# Mutating a nanobody against a Streptomyces HNH endonuclease family protein

The target is an HNH endonuclease family protein from Streptomyces.

Target sequence: MTQDGQCRATVGSWRSAYDGAVLDAASKVDIDHVVPLKEAWRSGASQWTTADRRAFANDLAHSQLIAVSAHSNRAKSDRDPSDWQPDLASYRCTYARAWISVKHAYALTTDEEERAALTGMLATCA

Starting nanobody, numbered sequentially along the chain: QVQLQESGGGLVQAGGSLRLSCAASGSLSSLNTMGWYRQAPGKQREFVAISGSVRNNYAGSVKGRFTISRDNAKNTVYLQMNSLEPEDTAVYYCNVDDGLVQYWGQGTQVTVSA

In silico complex, binder last:
């Protein structure tokens, strides 16, 4: 798996970055917002226009959108790294970098528990 | 280690303007935000504005009156404060956040008189 966390499905199957599952149908794949919309709301997006929030939700340029198993996406829900991390340990470095990059690009705030969790995940970036 | 040097605070009458600046030096990662928080007497420190690469973000109470800007070449963030009101009176703190660690300035006093 590359540093950008690009785990892409082959023709007729998809590999989920969060849990490593190989999925054989599009109905088993969700598009996840790495930084959930509710988390963005809590960390600064409540003051944005609807158009700005839509742009955040659809941003393909900052690793915000990733195709993952519906199972792992449902487990993640709106949680931050202190409450949920990818089951696939080898993806945690990439996940933490994506989280930080999105929050920095959009000037969103982080709290202490979130920072502690991110520090732990970045330690795996050997 | 990151060191922050703030300037620009002072006393101003309501309706006036001030410009704060904060220069960062030391070992600063390329992935960071710079911003401003404030703390009025007897209150908790609150978010004012943060500069990001895609967009800036403002507290609702200052949106439209305050403008944050950043000069990446100088690692300096600015806060232009217009239409100041007495409730803007506070110590304003510069913040740099690299996602893991927050760095804080010593703070600069802004006092807005009626």
């Amino acid at each position: 798996m590359t540093q950008d966390g690009q785990c892409r499905a082959t023709v007729g199957s998809w590999r989920s970055a969060y849990d490593g599952a190989v999925l054989d149908a599009a109905s088993k794949v969700d598009i996840d917002h790495v930084v959930p919309l509710k988390e963005a709301w809590r960390s600064g997006a409540s003051q944005w226009t609807t158009a700005d929030r839509r742009a955040f939700a659809n941003d393909l340029a900052h690793s915000q959108l990733i195709a993952v198993s519906a199972h792992s996406n449902r487990a993640k829900s709106d949680r931050d790294p202190s409450d949920w991390q990818p089951d696939l340990a080898s993806y945690r470095c990439t996940y933490a970098r994506a989280w930080i990059s999105v929050k920095h690009a959009y000037a969103l705030t982080t709290d202490e528990e979130e920072r502690a969790a991110l520090t732990g995940m970045l330690a795996t970036c050997a | 280690q990151v060191q922050l040097q703030e300037s620009g605070g002072g006393l101003v009458q309501a309706g006036g303007s001030l410009r704060l600046s904060c220069a960062a030096s030391g070992s600063l990662s390329s992935l960071n935000t710079m911003g401003w928080y404030r703390q009025a007497p007897g209150k908790q420190r609150e978010f004012v504005a943060i500069s990001g690469s895609v967009r800036n973000n403002y507290a609702g109470s200052v949106k439209g009156r305050f403008t944050i800007s950043r000069d990446n070449a100088k690692n300096t963030v600015y806060l232009q404060m217009n239409s100041l009101e007495p409730e803007d009176t506070a110590v304003y703190y510069c913040n740099v956040d690299d996602g893991l660690v927050q760095y804080w300035g010593q703070g600069t006093q802004v006092t807005v008189s009626a």

All structures and changes in binding described here are computed predictions, not measurements.

Round 1. R55Y replaces a CDR2 arginine that lies against target W48 and Y106, forms a salt bridge with target D52 and shares a backbone hydrogen bond with target A105. Predicted affinity for the target is maintained, and the starting design stays. Tyrosine keeps the packing and the backbone bond and hydrogen-bonds to target D52, so a large polar side chain can apparently stand in for the charge.

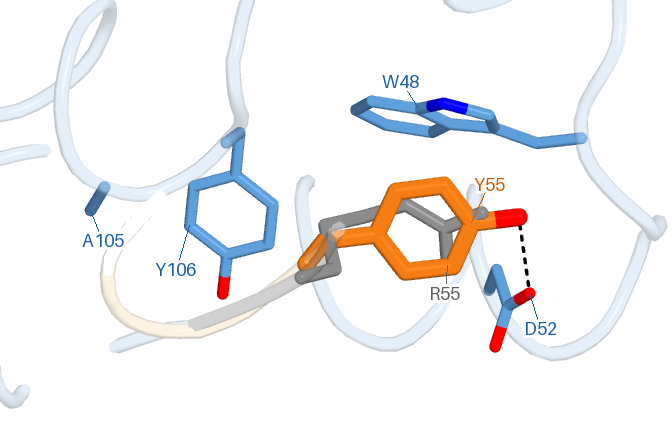
R55Y with target W48, D52, A105 and Y106, showing the old side chain in gray, the new one in orange and target residues in blue. The close-ups each come from a single predicted structure, whose polar contacts are dashed; a bond that most other predictions lack is treated as absent in the text.

Round 2. G52D puts an acid in place of a CDR2 glycine that grazes target H104, A105 and A107. The variant shows far poorer predicted binding and is dropped. It cannot be placed reliably on the target, perhaps because the loop runs too close to the surface to admit a side chain.

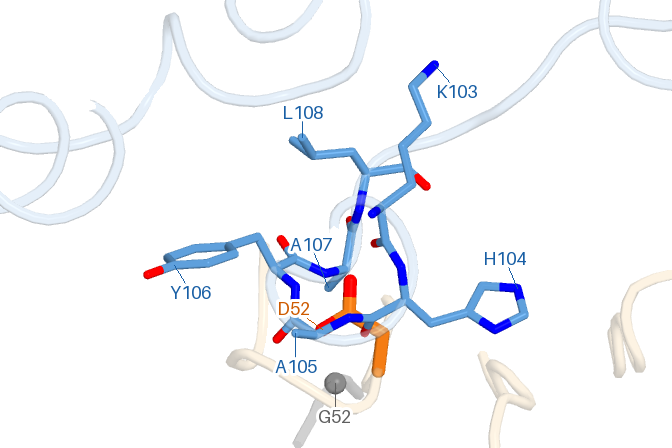
G52D laid onto the earlier design's pose, with target residues K103 through L108.

Round 3. Y58N shortens a CDR2 residue that only brushes target Q47. The prediction is an improvement, and Y58N is carried forward. Asparagine is just as peripheral, but binder F47, D97 and L100 now rest against target T109, H104 and I100, respectively, while binder G99 loses its backbone hydrogen bond to target H104. The benefit may come indirectly, from a resettling of the interface.

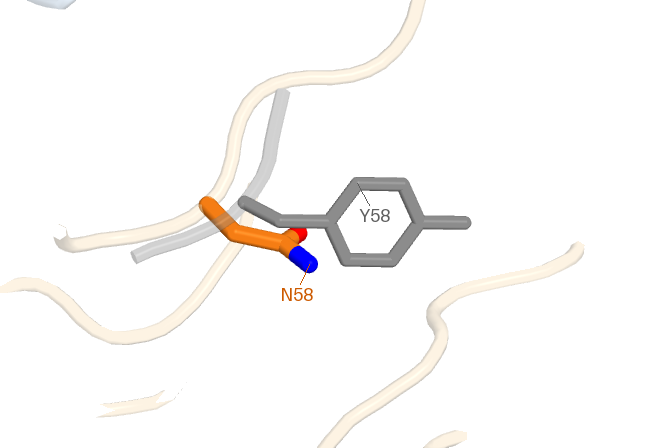
Y58N, with no target residue close enough to be drawn.

Round 4. S51I places a branched hydrophobic side chain at a CDR2 position in marginal contact with target A107. Relative to the best design so far, it lowers predicted affinity and is not kept. Isoleucine gains no packing of its own. Binder N57 adds a hydrogen bond to the backbone of target Y106, but binder D97 comes off target H104, so the extra bulk may disturb the fit elsewhere.

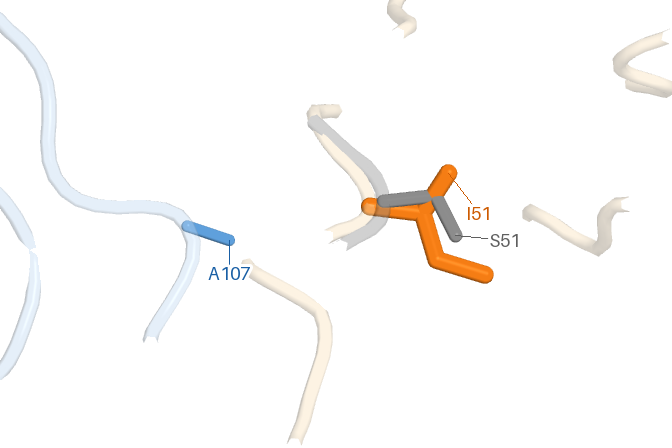
S51I beside target A107.

Round 5. T33V swaps a hydroxyl for a methyl group in a CDR1 residue that sits against target H104. Modelled affinity improves, and T33V joins Y58N. Valine is about the same size and makes the same contact. A plausible reason for the gain is that it covers the histidine ring without the cost of burying a polar group.

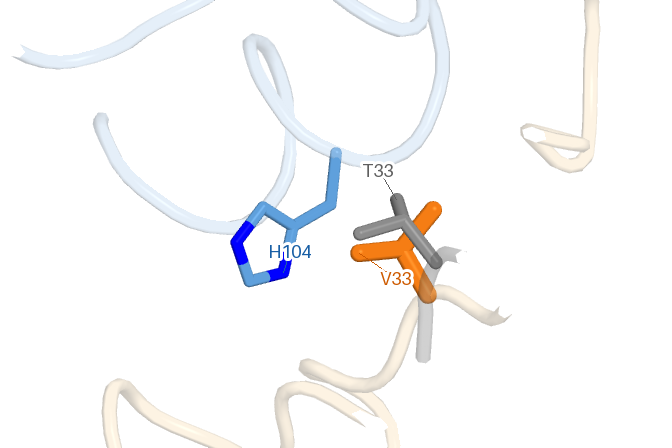
T33V beside target H104.

Round 6. L100S removes a CDR3 leucine that nestles among target I100, R115, L118 and L122 and hydrogen-bonds to R115 through its backbone. This variant shows poorer computed binding, so leucine stays. Serine only skims target T119 and L122. The lost hydrophobic packing probably outweighs a new hydrogen bond from binder N57 to the backbone of target G44.

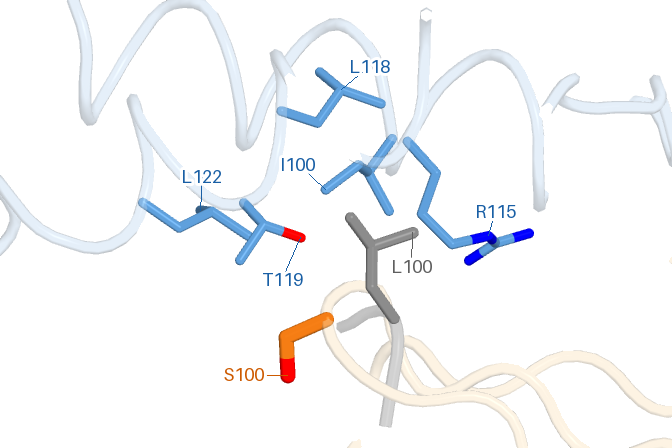
L100S with target I100, R115, L118, T119 and L122.

Round 7. V54A trims a CDR2 valine that contacts target H62, A105 and Y106 and pairs its backbone with that of A105. The result is a large predicted setback, and valine is retained. No dependable binding pose emerges. Alanine could in principle make the same backbone bond, which suggests that valine's branched side chain is what seats this segment.

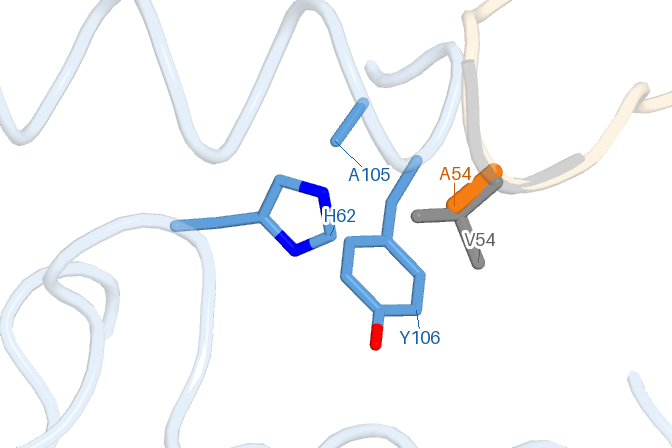
V54A with target H62, A105 and Y106.

Round 8. G99L adds a side chain to a CDR3 glycine in faint contact with target H104 and L122. It leaves predicted affinity about level with the best design so far and is not adopted. Leucine does reach target L122, but the contact may be too peripheral to add much.

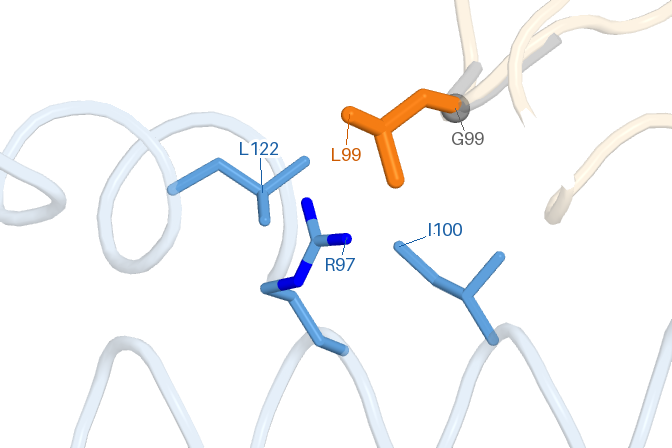
G99L with target R97, I100 and L122.

Round 9. L31M, N32F, G99L and L100S are made together. In CDR1, L31 lies against target R97, I100 and S101 with a backbone hydrogen bond to target H104, which binder N32 just brushes. In CDR3, G99 grazes target H104 and L122, while L100 sits among target I100, R115, L118 and L122. Predicted affinity improves, and all four mutations are carried forward. M31 keeps leucine's packing partners without the backbone bond, F32 and L99 hardly engage, and S100 rests on target R115 and L118. Binder I50 gains contact with target T109, binder N57 hydrogen-bonds to target W48, and binder D97 trades its salt bridge with target R115 for a hydrogen bond to target H104. No single mutation can be credited. Since L100S alone is unfavorable and G99L alone is neutral, the CDR1 changes or the combination may be responsible.

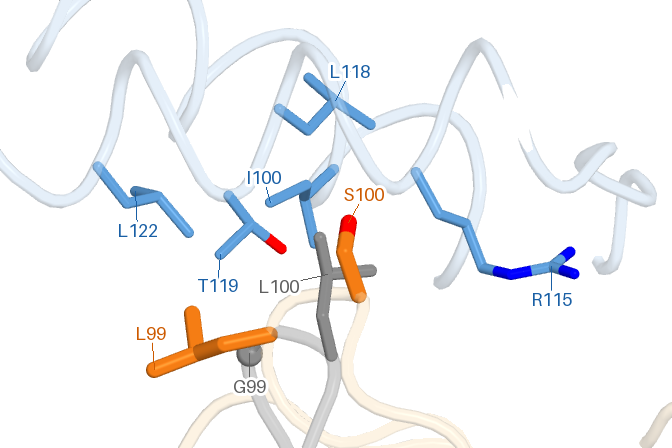
L100S and G99L with target I100, R115, L118, T119 and L122.

Round 10. G52S, N56G and N57Y in CDR2 come with L99I in CDR3. Of the old residues only N57 is closely engaged, lying against target G44 and A107 and hydrogen-bonding to target W48 and the A107 backbone. The variant shows much poorer predicted binding and is discarded. With no trustworthy pose, crowding at position 52 and loss of the asparagine's bonds are both plausible causes, and neither is isolated.

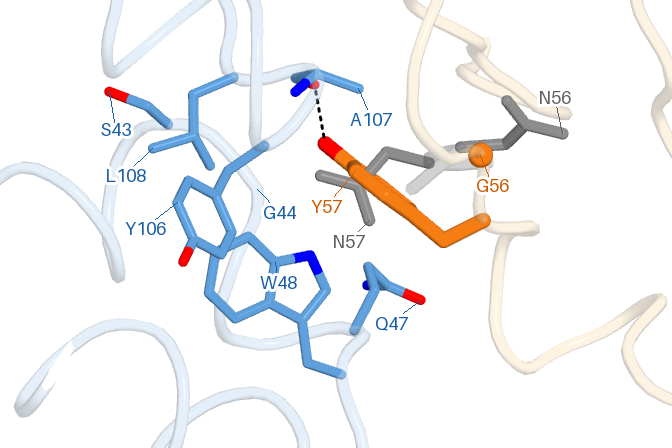
N57Y and N56G with target residues including G44, Q47, W48 and A107.

Round 11. G52P puts a rigid ring at the CDR2 glycine that skims target H104, A105 and A107. The computed outcome is a large setback, and glycine stays. The complex again has no reliable arrangement. Aspartate and proline differ greatly yet fare alike, suggesting that this position needs glycine's small size or backbone freedom.

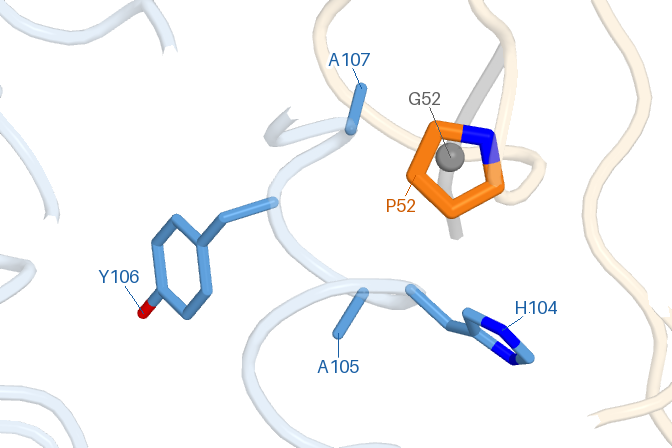
G52P laid onto the earlier design's pose, with target H104, A105, Y106 and A107.

Round 12. F32H, R55P, N56K and D97N span all three loops. Binder R55 engages target W48, D52, A105 and Y106, binder D97 hydrogen-bonds to target H104, and the other two make little contact. Against the best design so far, the set sharply lowers predicted affinity and is dropped. No credible pose is found. Proline lacks both arginine's reach and a backbone amide hydrogen, making R55P a likely contributor, though it is not tested alone.

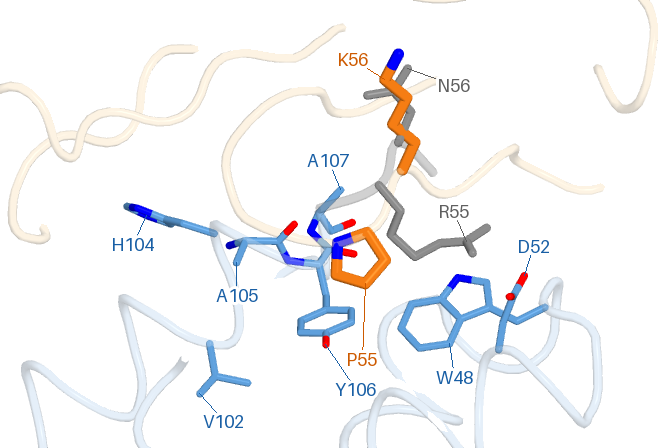
R55P and N56K laid onto the earlier design's pose, with target residues including W48, D52, A105 and Y106.

Round 13. F32Y, R55A, D97E and L99F again change binder R55, with its hold on target W48, D52 and Y106, and binder D97, bonded to target H104, along with two lightly engaged residues. Expected affinity worsens greatly, and none is kept. The nanobody shifts, and no mutated residue holds a steady contact. Binder M31, N57 and S100 lose their links to target I100, W48 and L118, respectively. Losing the long side chain at 55 may release CDR2, but the other mutations could share the blame.

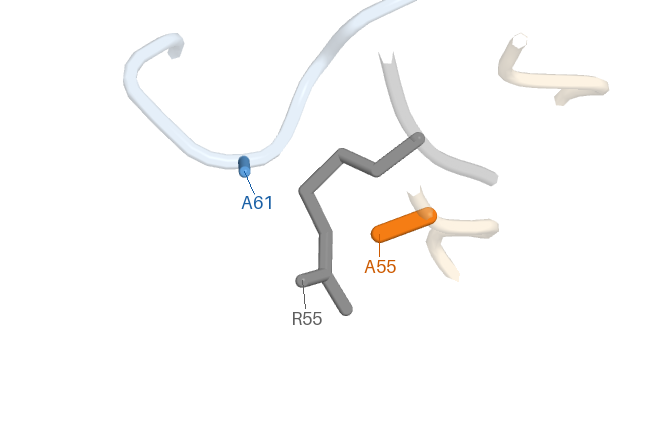
R55A with target A61, the old binder laid onto the new pose.

Round 14. S53L enlarges a CDR2 serine whose backbone hydrogen-bonds to that of target A105. The variant shows poorer modelled binding, so serine stays. Leucine preserves the bond and adds packing against A105, so the contacts do not explain the decline.

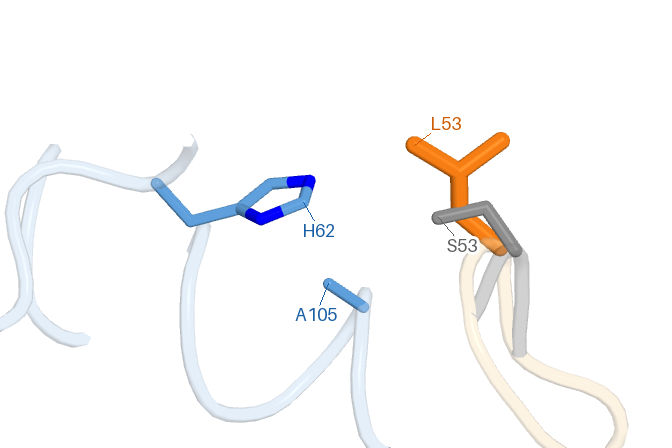
S53L with target H62 and A105.

Round 15. L99E puts a charge at a CDR3 position that only grazes target I100, H104 and L122. The predicted change is neutral, and leucine is retained. Glutamate forms a salt bridge with target R97, while binder M31 loses contact with target S101. These effects may cancel, or the ion pair may be too exposed to water to contribute much.

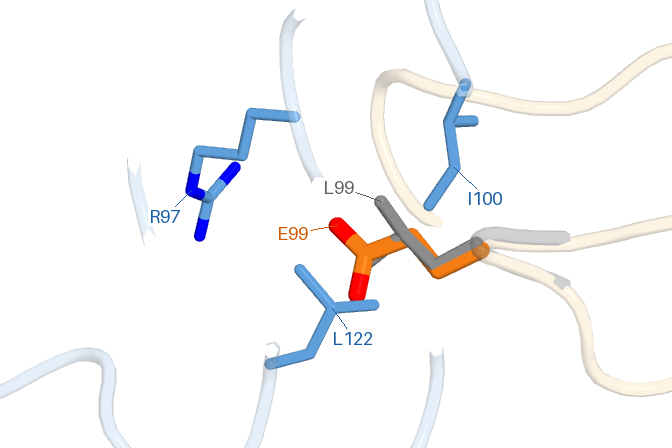
L99E with target R97, I100 and L122.

Round 16. F32I, R55S, D97L and S100D are combined. Binder F32 brushes target H104 and binder D97 bonds to it, R55 spans target W48, D52 and Y106, and S100 meets target R115 and L118. Predicted affinity falls far below that of the best design so far, and the set is discarded. The variant cannot be positioned with confidence. Shortening residue 55 or placing a charge near target L118 could each be costly, but their effects cannot be separated.

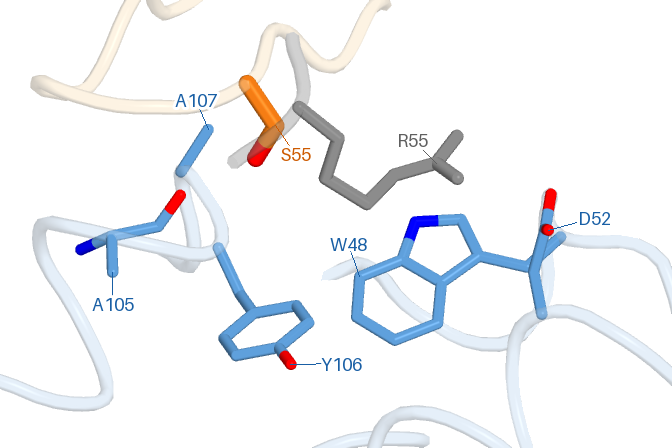
R55S laid onto the earlier design's pose, with target W48, D52, A105, Y106 and A107.

Round 17. S100W puts a large aromatic side chain where the CDR3 serine meets target R115 and L118. Computed affinity worsens greatly, and serine stays. Tryptophan contacts target I100, H104, R115, L118, T119 and L122, with hydrogen bonds to R115 and T119, and binder D97 regains its salt bridge. However, binder M31 comes away from target R97 and S101, and binder I50 from target T109. The ring may win its local contacts by levering the other loops out of place.

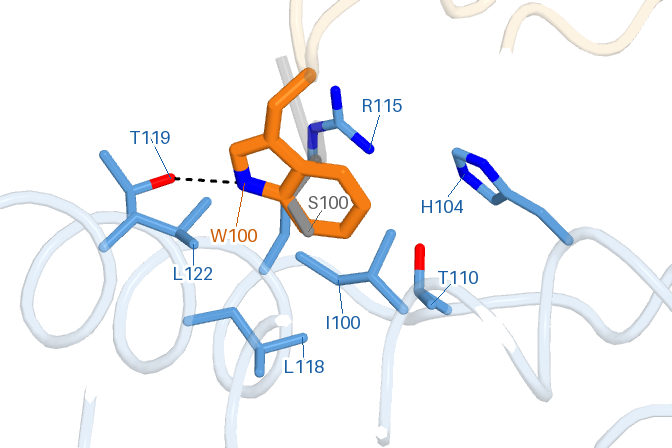
S100W with target residues including I100, H104, R115, L118, T119 and L122.

Round 18. D97S removes the CDR3 carboxylate that hydrogen-bonds to target H104. The variant shows essentially unchanged predicted binding and is not adopted. Serine scarcely reaches H104, while binder S100 gains a hydrogen bond to target T119. Either the aspartate's bond is worth little or the new one compensates.

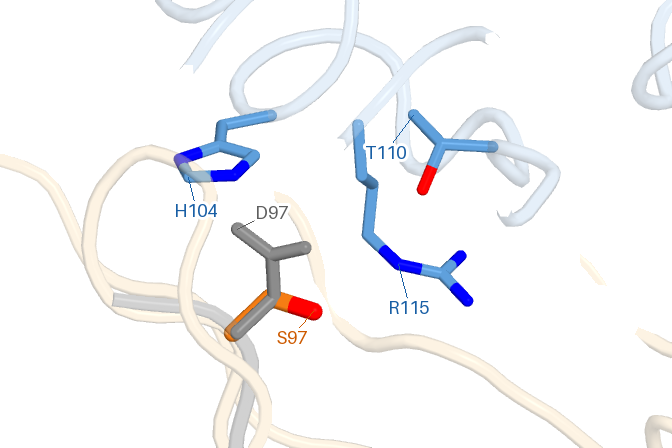
D97S with target H104, T110 and R115.

The best design overall comes from round 9 and carries L31M, N32F, T33V, Y58N, G99L and L100S. It is predicted to bind far better than the starting nanobody, with moderate confidence in the modelled interface.

Final sequence: QVQLQESGGGLVQAGGSLRLSCAASGSLSSMFVMGWYRQAPGKQREFVAISGSVRNNNAGSVKGRFTISRDNAKNTVYLQMNSLEPEDTAVYYCNVDDLSVQYWGQGTQVTVSA

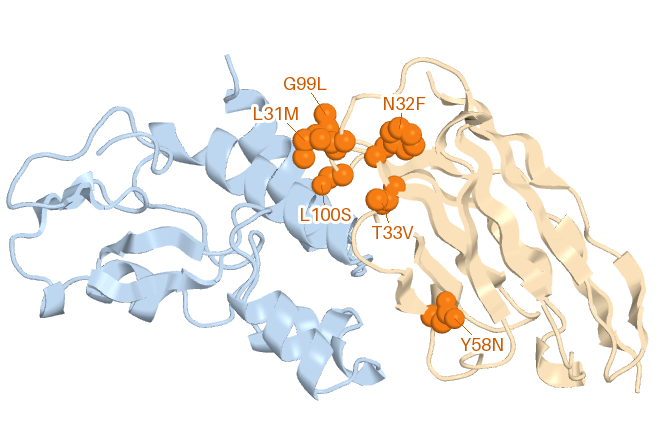
The final complex, with the target in pale blue, the binder in pale orange and side chains that differ from the start as orange spheres.

The predictions favor a binder whose CDR2 lies closely along target A105 to A107, with residues 53 to 55 making backbone hydrogen bonds to A105. That means glycine at 52, serine over bulky hydrophobic residues at 51 and 53, and valine over alanine at 54. Position 55 suits a large side chain, arginine or tyrosine, that covers target W48 and Y106 and offers a polar group to target D52. Binder N57 adds hydrogen bonds, binder F47 and I50 cover target T109, and asparagine is preferred to tyrosine at 58.

In CDR1, the predictions favor nonpolar packing, with valine at 33 against target H104 and a hydrophobic residue at 31 against target R97, I100 and S101. In CDR3, positions 97 and 99 tolerate the single mutations tried, and binder Q102 rests on target R115. Position 100 depends on context: leucine beats serine as a lone change, yet serine serves in the best combination. The changes to avoid are replacing binder G52, trimming V54, placing tryptophan at 100 and, on evidence from combined mutations only, shortening R55 or replacing N57.